# Mutating a nanobody against an anti-sigma factor antagonist

The starting design is a 112-residue nanobody that sits on a largely helical face of its target, an anti-sigma factor antagonist from Chloroflexota. All structures and binding effects here come from computed models of the complex, not from measurements.

Target sequence: MEHTTRQSDQVTVVELSGEIDVSCAPQLKDLLLGLLDEGKNQLLVDLGNVSFMDSTALGIFANAFKRAQRAGGDIKFANPREELRRVFSITQTDKIFSIFDSVDEGLSSFQ

Starting nanobody: EVQLVESGGGLVQAGGSLRLSCVASGITDTDSFRAWYRQPPGNERDWVATIIDRRTAYADSVKGRFTVSRDNAKNTLYLQMNSLEPEDTATYYCWDLYYDIWGQGTLVTVSS

Backbone model:
Amino acid sequence: MEHTTRQSDQVTVVELSGEIDVSCAPQLKDLLLGLLDEGKNQLLVDLGNVSFMDSTALGIFANAFKRAQRAGGDIKFANPREELRRVFSITQTDKIFSIFDSVDEGLSSFQ
Amino acid sequence: EVQLVESGGGLVQAGGSLRLSCVASGITDTDSFRAWYRQPPGNERDWVATIIDRRTAYADSVKGRFTVSRDNAKNTLYLQMNSLEPEDTATYYCWDLYYDIWGQGTLVTVSS
């Protein structure tokens, strides 16, 4: 799993790429919790280059989401490929998470 | 070891109420993403309700009748089921997203 981050106003955009599974769990957890510890609690996760995601990855996102919400922020997702849309649907995590078709739409939602 | 154990199922008459419990062991994050599913006889497992922290969501078929909640001190997830109908007859399972594990289920039978 590779990642980059950038700031857009008060929103931190986290671009992820590759496969996100149990092998990446420590890296993903450290990335998200690190941002939250820095006070960056408005996160937009760009999934455009993510080819695979499992329940462990979703569980890490869910835990970070909970922490962001408690800090008055949020974690939202943008640009998932069709396969990832099915993961959100099958797990019913799309009932809790805000998922956008594009990064621009995701950014606008924080305003 | 990580385990989920459901309880509280049984026979209840239509219009009645029942509260299911799901006790988690071996899990240190007591407010994680968990869900209730149900499997009617001869059918596939259907989503019922989801909770993370204080946020909840429900299937349309149970909205307004079922309430999911949890007691973090007891590491226990609850499903309060009111106004039960025969169509609610199923084996009810709890699920933890992070570990991707299921309990063994508890049978609820709603008689007309």

Numbering runs sequentially along each chain, without an antibody scheme. The binder's D29, D31 and D53 form salt bridges with a basic patch, target K66 and R70. Binder F33 and I52 rest against target A62 and I96, framework W47 lies against target Q92 and K95, and CDR3 covers the surface around target S55 and T91. Every mutation is made in the binder, on the best design so far, called the reference.

1. F33 contacts target A62, T93 and I96, A57 grazes target K95 and I96, and L97 meets target S55, L58, G59 and T91. If we make F33W, A57D and L97N, do we lose affinity? Yes, predicted affinity falls sharply, and no reliable binding pose emerges. A larger ring and two polar replacements may disrupt packing, but their effects cannot be separated.

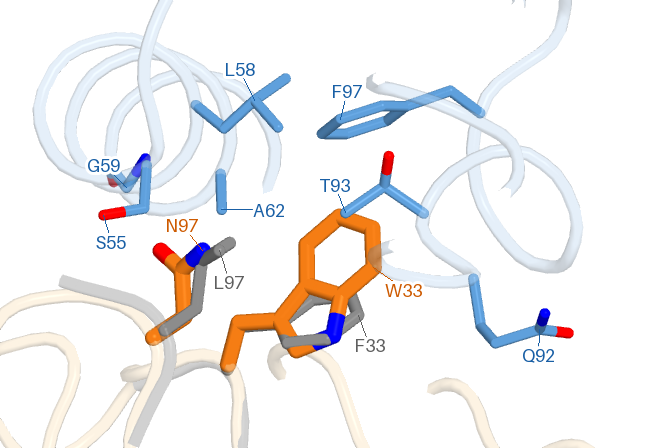
L97N and F33W overlaid on the reference pose near target L58, A62 and T93, with old side chains gray, new ones orange and target residues blue. Each close-up shows one of several predicted models, with close polar atoms joined by dashes; the description keeps to bonds found in a majority of the models.

2. D29 pairs with target K66, T56 brushes target I96, and D100 rests on target S55. Is the effect of D29Y, T56S and D100T enhancing, neutral or detrimental? Strongly detrimental in the prediction, which cannot place the binder with confidence. Removing two acidic groups may weaken attraction to this basic face.

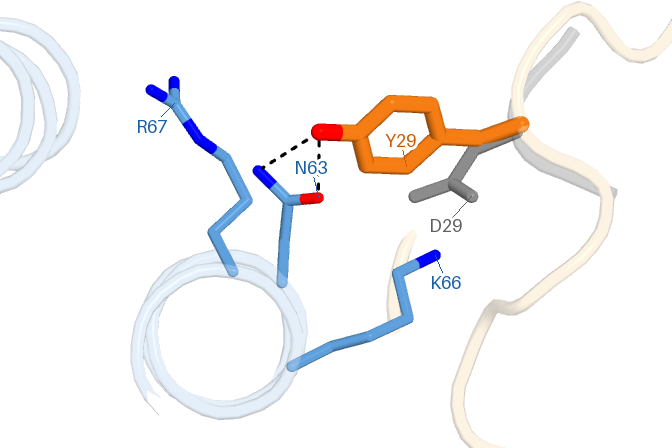
D29Y beside target N63, K66 and R67.

3. D31 forms salt bridges with target K66 and R70, while I52 sits against target A62, F65 and I96. Do D31F and I52P strengthen the binder's hold? No, predicted binding gets much weaker, and the pose is uncertain. Phenylalanine cannot replace the charge pairing, and proline may distort CDR2.

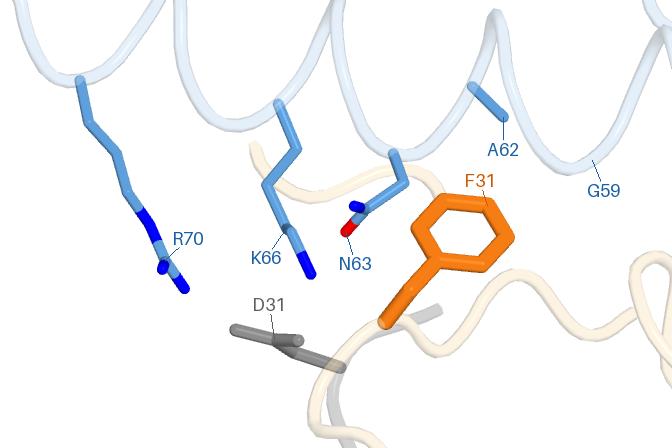
D31F overlaid on the reference pose near target K66 and R70.

4. F33 lies against target A62, T93 and I96, and binder T56 only just reaches that isoleucine. Is binding preserved with F33I and T56Q? No, it is predicted to drop steeply, with no dependable pose. Losing the flat ring is the likelier cause, since it makes the more substantial contacts.

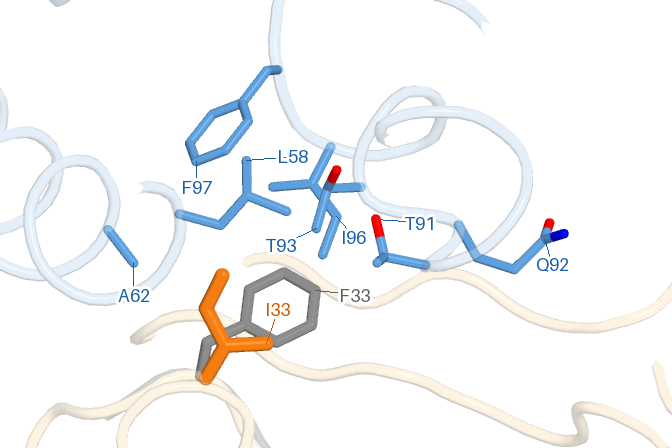
F33I among target A62, T93 and I96.

5. D29 pairs with target K66, R55 hydrogen-bonds to target Q69, and Y98 covers target T56, G59 and I60. Do D29R, R55Y and Y98W cost affinity? Yes, the computed loss is large, and the binder finds no settled position. Arginine may be repelled by target K66, though either new ring could also fit poorly.

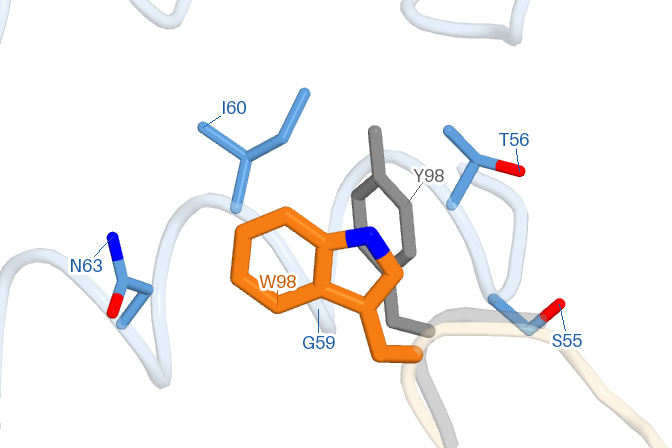
Y98W overlaid on the reference pose near target T56, G59 and I60.

6. D31 engages target K66 and R70, and Y98 lies over target T56, G59 and I60. How should we classify D31H with Y98N? As highly detrimental to predicted affinity. The pose is too uncertain to read, but losing the aspartate's salt bridges is a plausible cause, as in design 3.

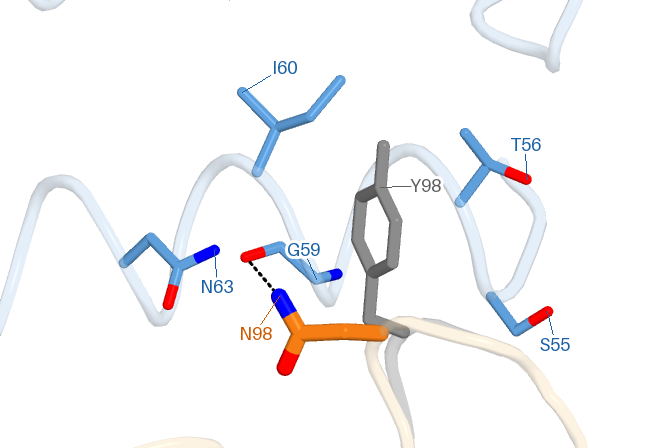
Y98N beside target T56, G59 and I60.

7. I52 contacts target A62, F65 and I96, while Y98 meets target T56, G59 and I60. Do I52L and Y98Q tighten the hold? Yes, predicted binding strengthens greatly, and this design becomes the reference. L52 keeps the same partners, Q98 only skims target S55, T56 and G59, and F33 loses contact with target A62. Leucine's branching may fit better, or removing tyrosine may ease crowding. The contacts alone do not explain the gain.

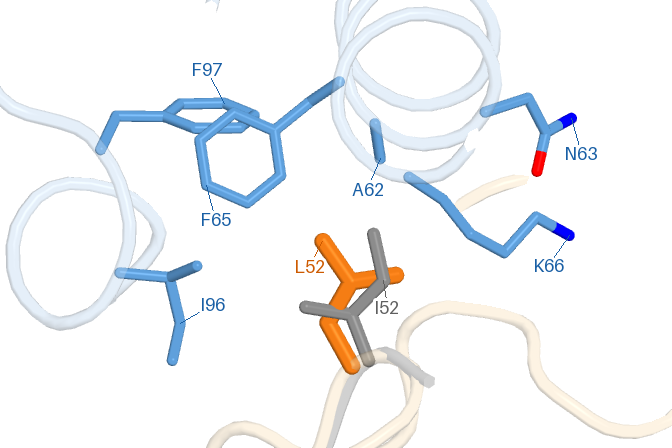
I52L among target A62, F65 and I96.

8. F33 now touches target T93 and I96, D53 lies against target K66 and pairs with R70, and L97 contacts target S55, L58, G59, T91 and T93. Does binding survive F33H, D53N and L97N? No, it is much reduced in the model, which gives no trustworthy pose. Making two hydrophobic side chains polar while removing a charge probably weakens both packing and attraction.

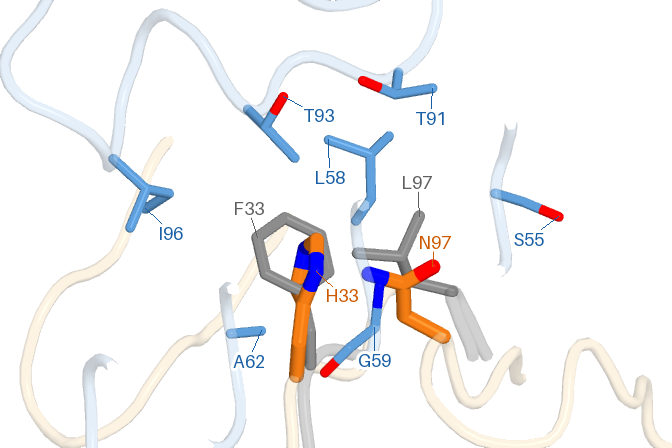
L97N and F33H near target L58, T91, T93 and I96.

9. L52 meets target A62, F65 and I96, D53 engages target K66 and R70, and W95 rests on target T91. If we make L52Y, D53V and W95H, do we lose affinity? Yes, predicted affinity falls a long way, leaving the pose unresolved. Crowding by tyrosine, a lost salt bridge and a smaller ring at position 95 could each contribute.

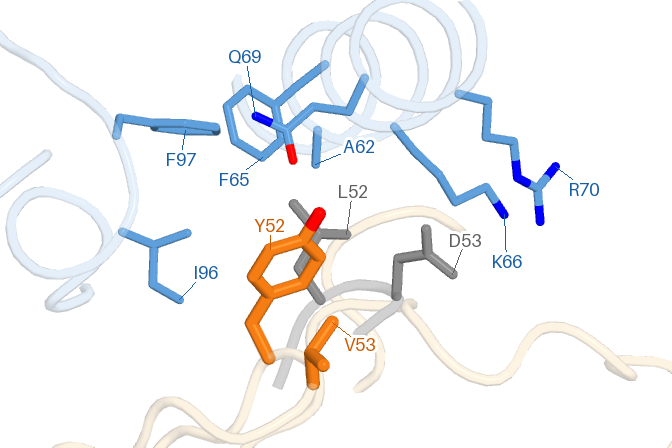
L52Y and D53V near target A62, F65, K66 and R70.

10. F33 contacts target T93 and I96, while R55 lies along target F65 and I96 and hydrogen-bonds to Q69. Are F33P and R55H enhancing, neutral or detrimental? Severely detrimental by prediction, with no convincing pose. Proline probably cannot fill the phenyl ring's space, although histidine may share the blame.

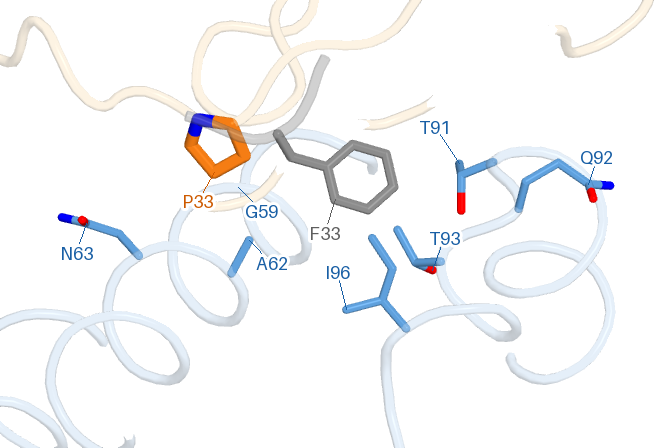
F33P near target A62, T93 and I96.

11. S32 has no steady target contact, and Q98 only skims target S55, T56 and G59. Do S32G and Q98A strengthen binding? Yes, modelled binding improves, and both join the reference. G32 brushes target K66, A98 keeps the same light contacts, and the backbone of L97 gains a hydrogen bond to target S55. Smaller residues may let the loops settle more comfortably against the helix.

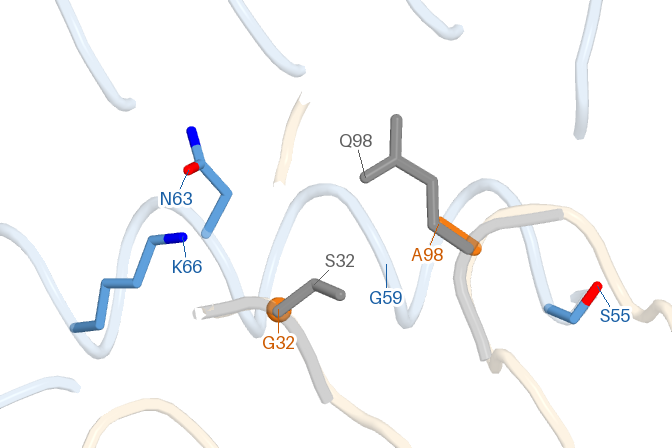
Q98A and S32G near target S55, G59 and K66.

12. In this reference, L52 touches target A62, F65, K66 and I96, and A57 rests on target K95. Is binding preserved with L52Y and A57S? No, predicted binding is far weaker, and the binder cannot be placed reliably. L52Y also appears in design 9, suggesting that tyrosine is too bulky here, though neither design tests it alone.

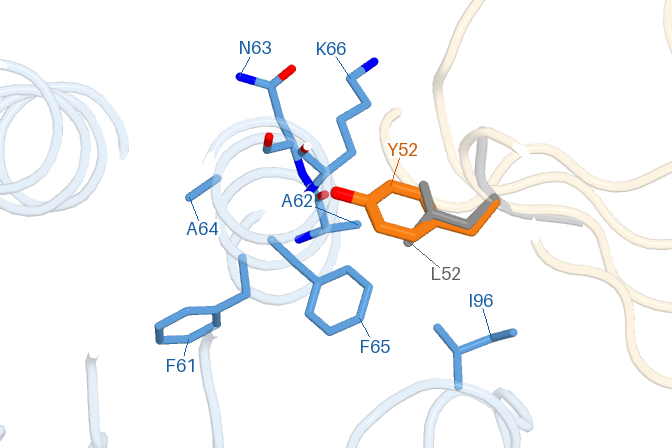
L52Y overlaid on the reference pose among target A62, F65, K66 and I96.

13. F33 sits on target T93 and I96, and D53 contacts target K66 and pairs with R70. Do we lose affinity with F33H and D53Q? Yes, computed affinity drops sharply, with no clear pose. L97 is intact this time, so a polar ring and a missing charge appear sufficient to unsettle the interface.

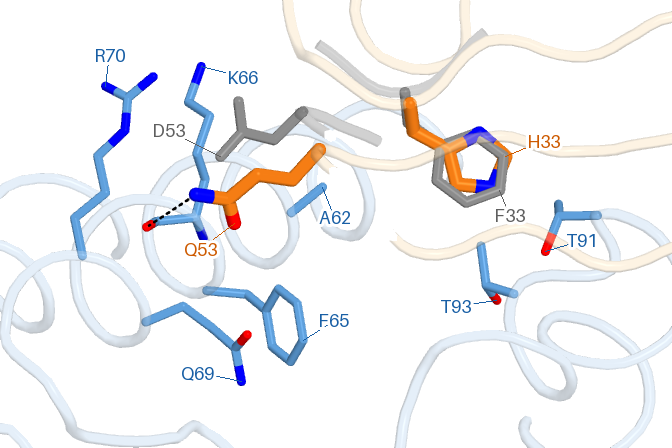
F33H and D53Q near target K66, R70 and T93.

14. T30 and Y99 make no steady target contact, while R55 touches target F65 and I96 and hydrogen-bonds to Q69. How should we classify T30V, R55N and Y99H? As enhancing predicted affinity, so all three enter the reference. N55 keeps the bond to target Q69 and the contact with I96, while V30 and H99 still lack steady partners. Removing a positive charge near the basic patch may help, as may indirect changes in loop shape.

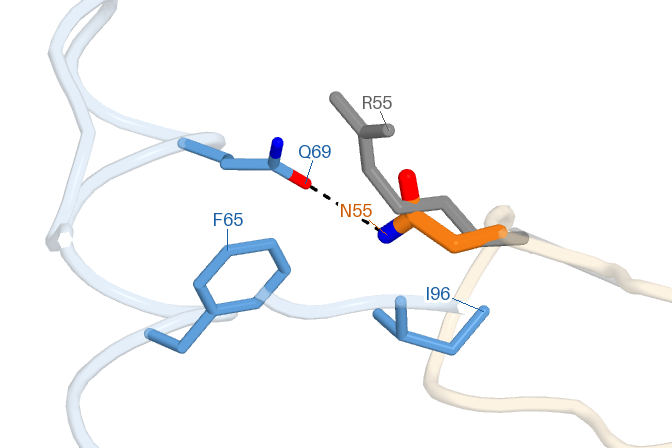
R55N beside target F65, Q69 and I96.

15. D31 pairs with target K66 and R70, and D100 touches target S55. L97 contacts target S55, L58, T91 and T93, with a backbone hydrogen bond to the serine. Do D31E, L97F and D100H strengthen the hold? No, predicted binding gets much weaker. E31 still touches target K66 but forms a salt bridge only with R70. F97 and H100 both lose target S55, and W95 loses target T91. Binder F33 gains target A62 and F97, and N55 gains target F65, suggesting a shifted fit that does not repay the losses.

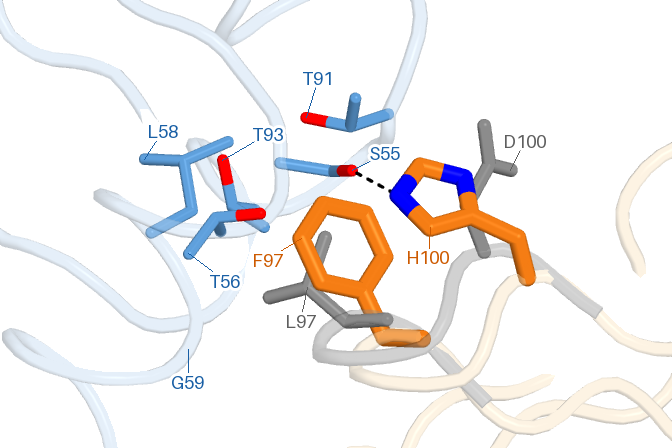
L97F and D100H near target S55, L58, T91 and T93.

16. D29 forms a salt bridge with target K66, which G32 only brushes. Is binding preserved with D29E and G32D? Yes, it is essentially preserved in the prediction, and the reference stays unchanged. E29 merely grazes target N63, and D32 has no steady partner. The salt bridge from position 29 seems dispensable, at least while the loop remains acidic.

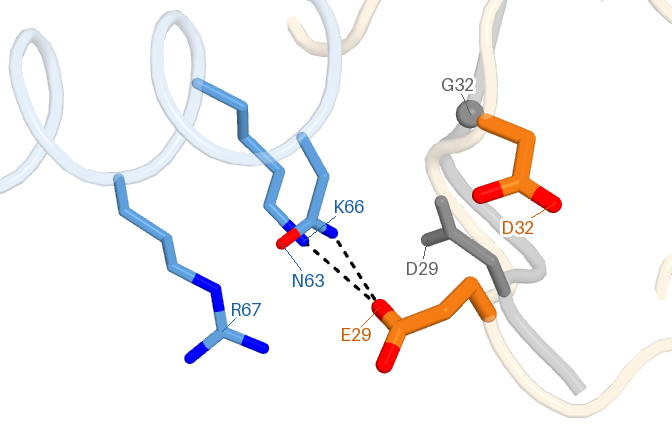
D29E and G32D near target N63, K66 and R67.

17. N55 hydrogen-bonds to target Q69 and touches I96, while D100 rests on target S55. If we make N55F and D100L, do we lose affinity? Yes, predicted affinity falls steeply. F55 lies against target F65, Q69 and I96, and L100 still meets target S55. Hydrophobic contact apparently fails to make up for the lost hydrogen bond, the lost negative charge, or both.

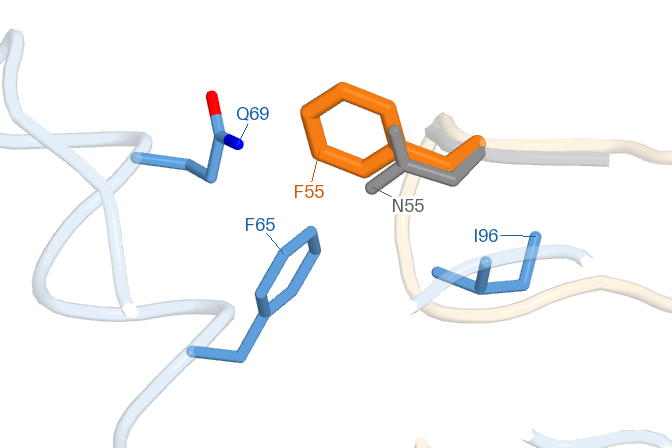
N55F beside target F65, Q69 and I96.

18. R54 puts a positive charge near target R70, and A57 touches target K95. Are R54Q and A57P enhancing, neutral or detrimental? About neutral for predicted affinity, so neither is carried forward. Q54 has no steady target contact, P57 reaches target K95 and I96, and L52 picks up target K66. These changes look favorable, so the contacts leave the lack of improvement unexplained.

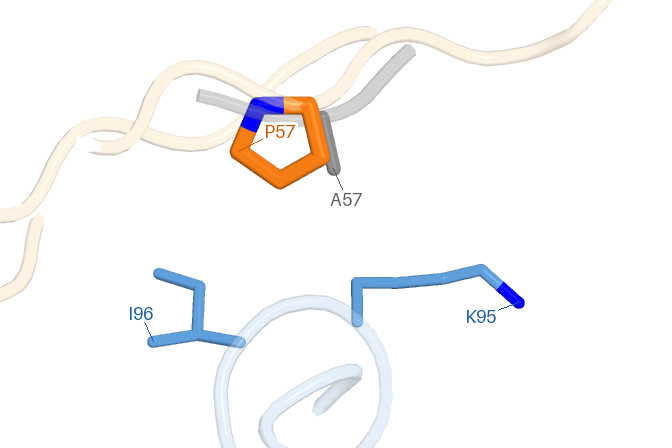
A57P beside target K95 and I96.

19. D53 lies against target K66 and pairs with R70, while binder T56 grazes target I96. Do D53R and T56Y strengthen binding? No, predicted binding gets weaker, and the reference stands. R53 touches target K66 and R70, Y56 still only grazes target I96, L52 gains target K66, and N55 gains target F65. Turning a salt bridge into a meeting of like charges probably outweighs the extra packing.

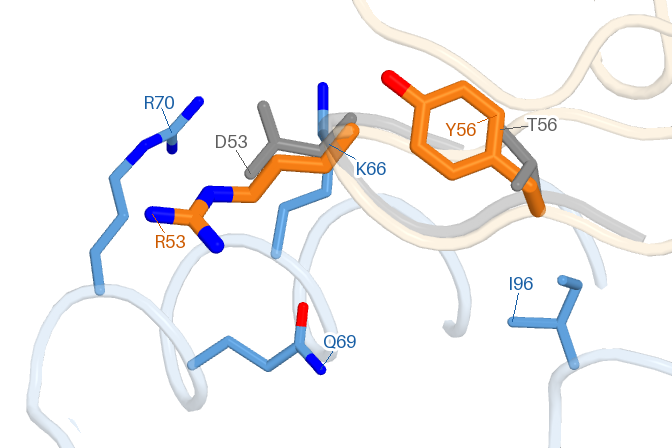
D53R and T56Y near target K66, R70 and I96.

The best design overall is design 14, which is predicted to bind far better than the start and has a confidently modelled interface. It carries T30V, S32G, I52L, R55N, Y98A and Y99H.

Final nanobody: EVQLVESGGGLVQAGGSLRLSCVASGITDVDGFRAWYRQPPGNERDWVATILDRNTAYADSVKGRFTVSRDNAKNTLYLQMNSLEPEDTATYYCWDLAHDIWGQGTLVTVSS

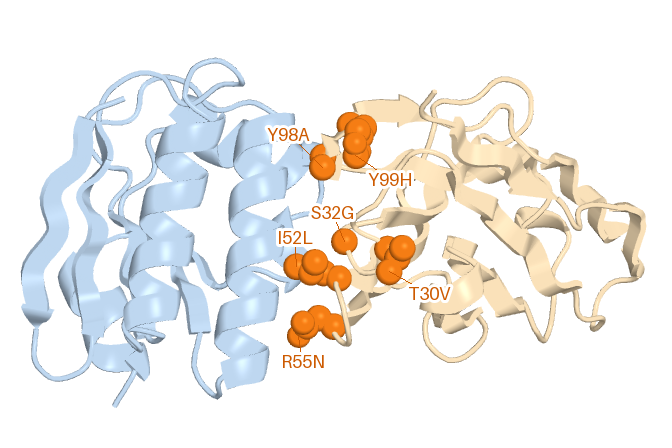
The final complex, with the target pale blue, the binder pale orange and side chains that differ from the start as orange spheres.

Against this target, the predictions favor hydrophobic packing bordered by acidic residues. Binder F33 and L52 cover the surface around target A62, F65, T93 and I96. Binder L97 fits against target L58, T91 and T93 and bonds to S55 through its backbone, while binder W47 and W95 extend the packing. Aspartates at binder positions 31 and 53 complement target K66 and R70. The favored design also has a small polar residue at 55 to bond with target Q69, small residues at 32 and 98, and aspartate at 100.

The predictions disfavor designs that replace F33, put tyrosine or proline at 52, make 97 polar or aromatic, place a ring at 55, or remove the negative charge at 31, 53 or 100. Because every design changes several residues together, these preferences are inferred from combinations and are not established for any single position.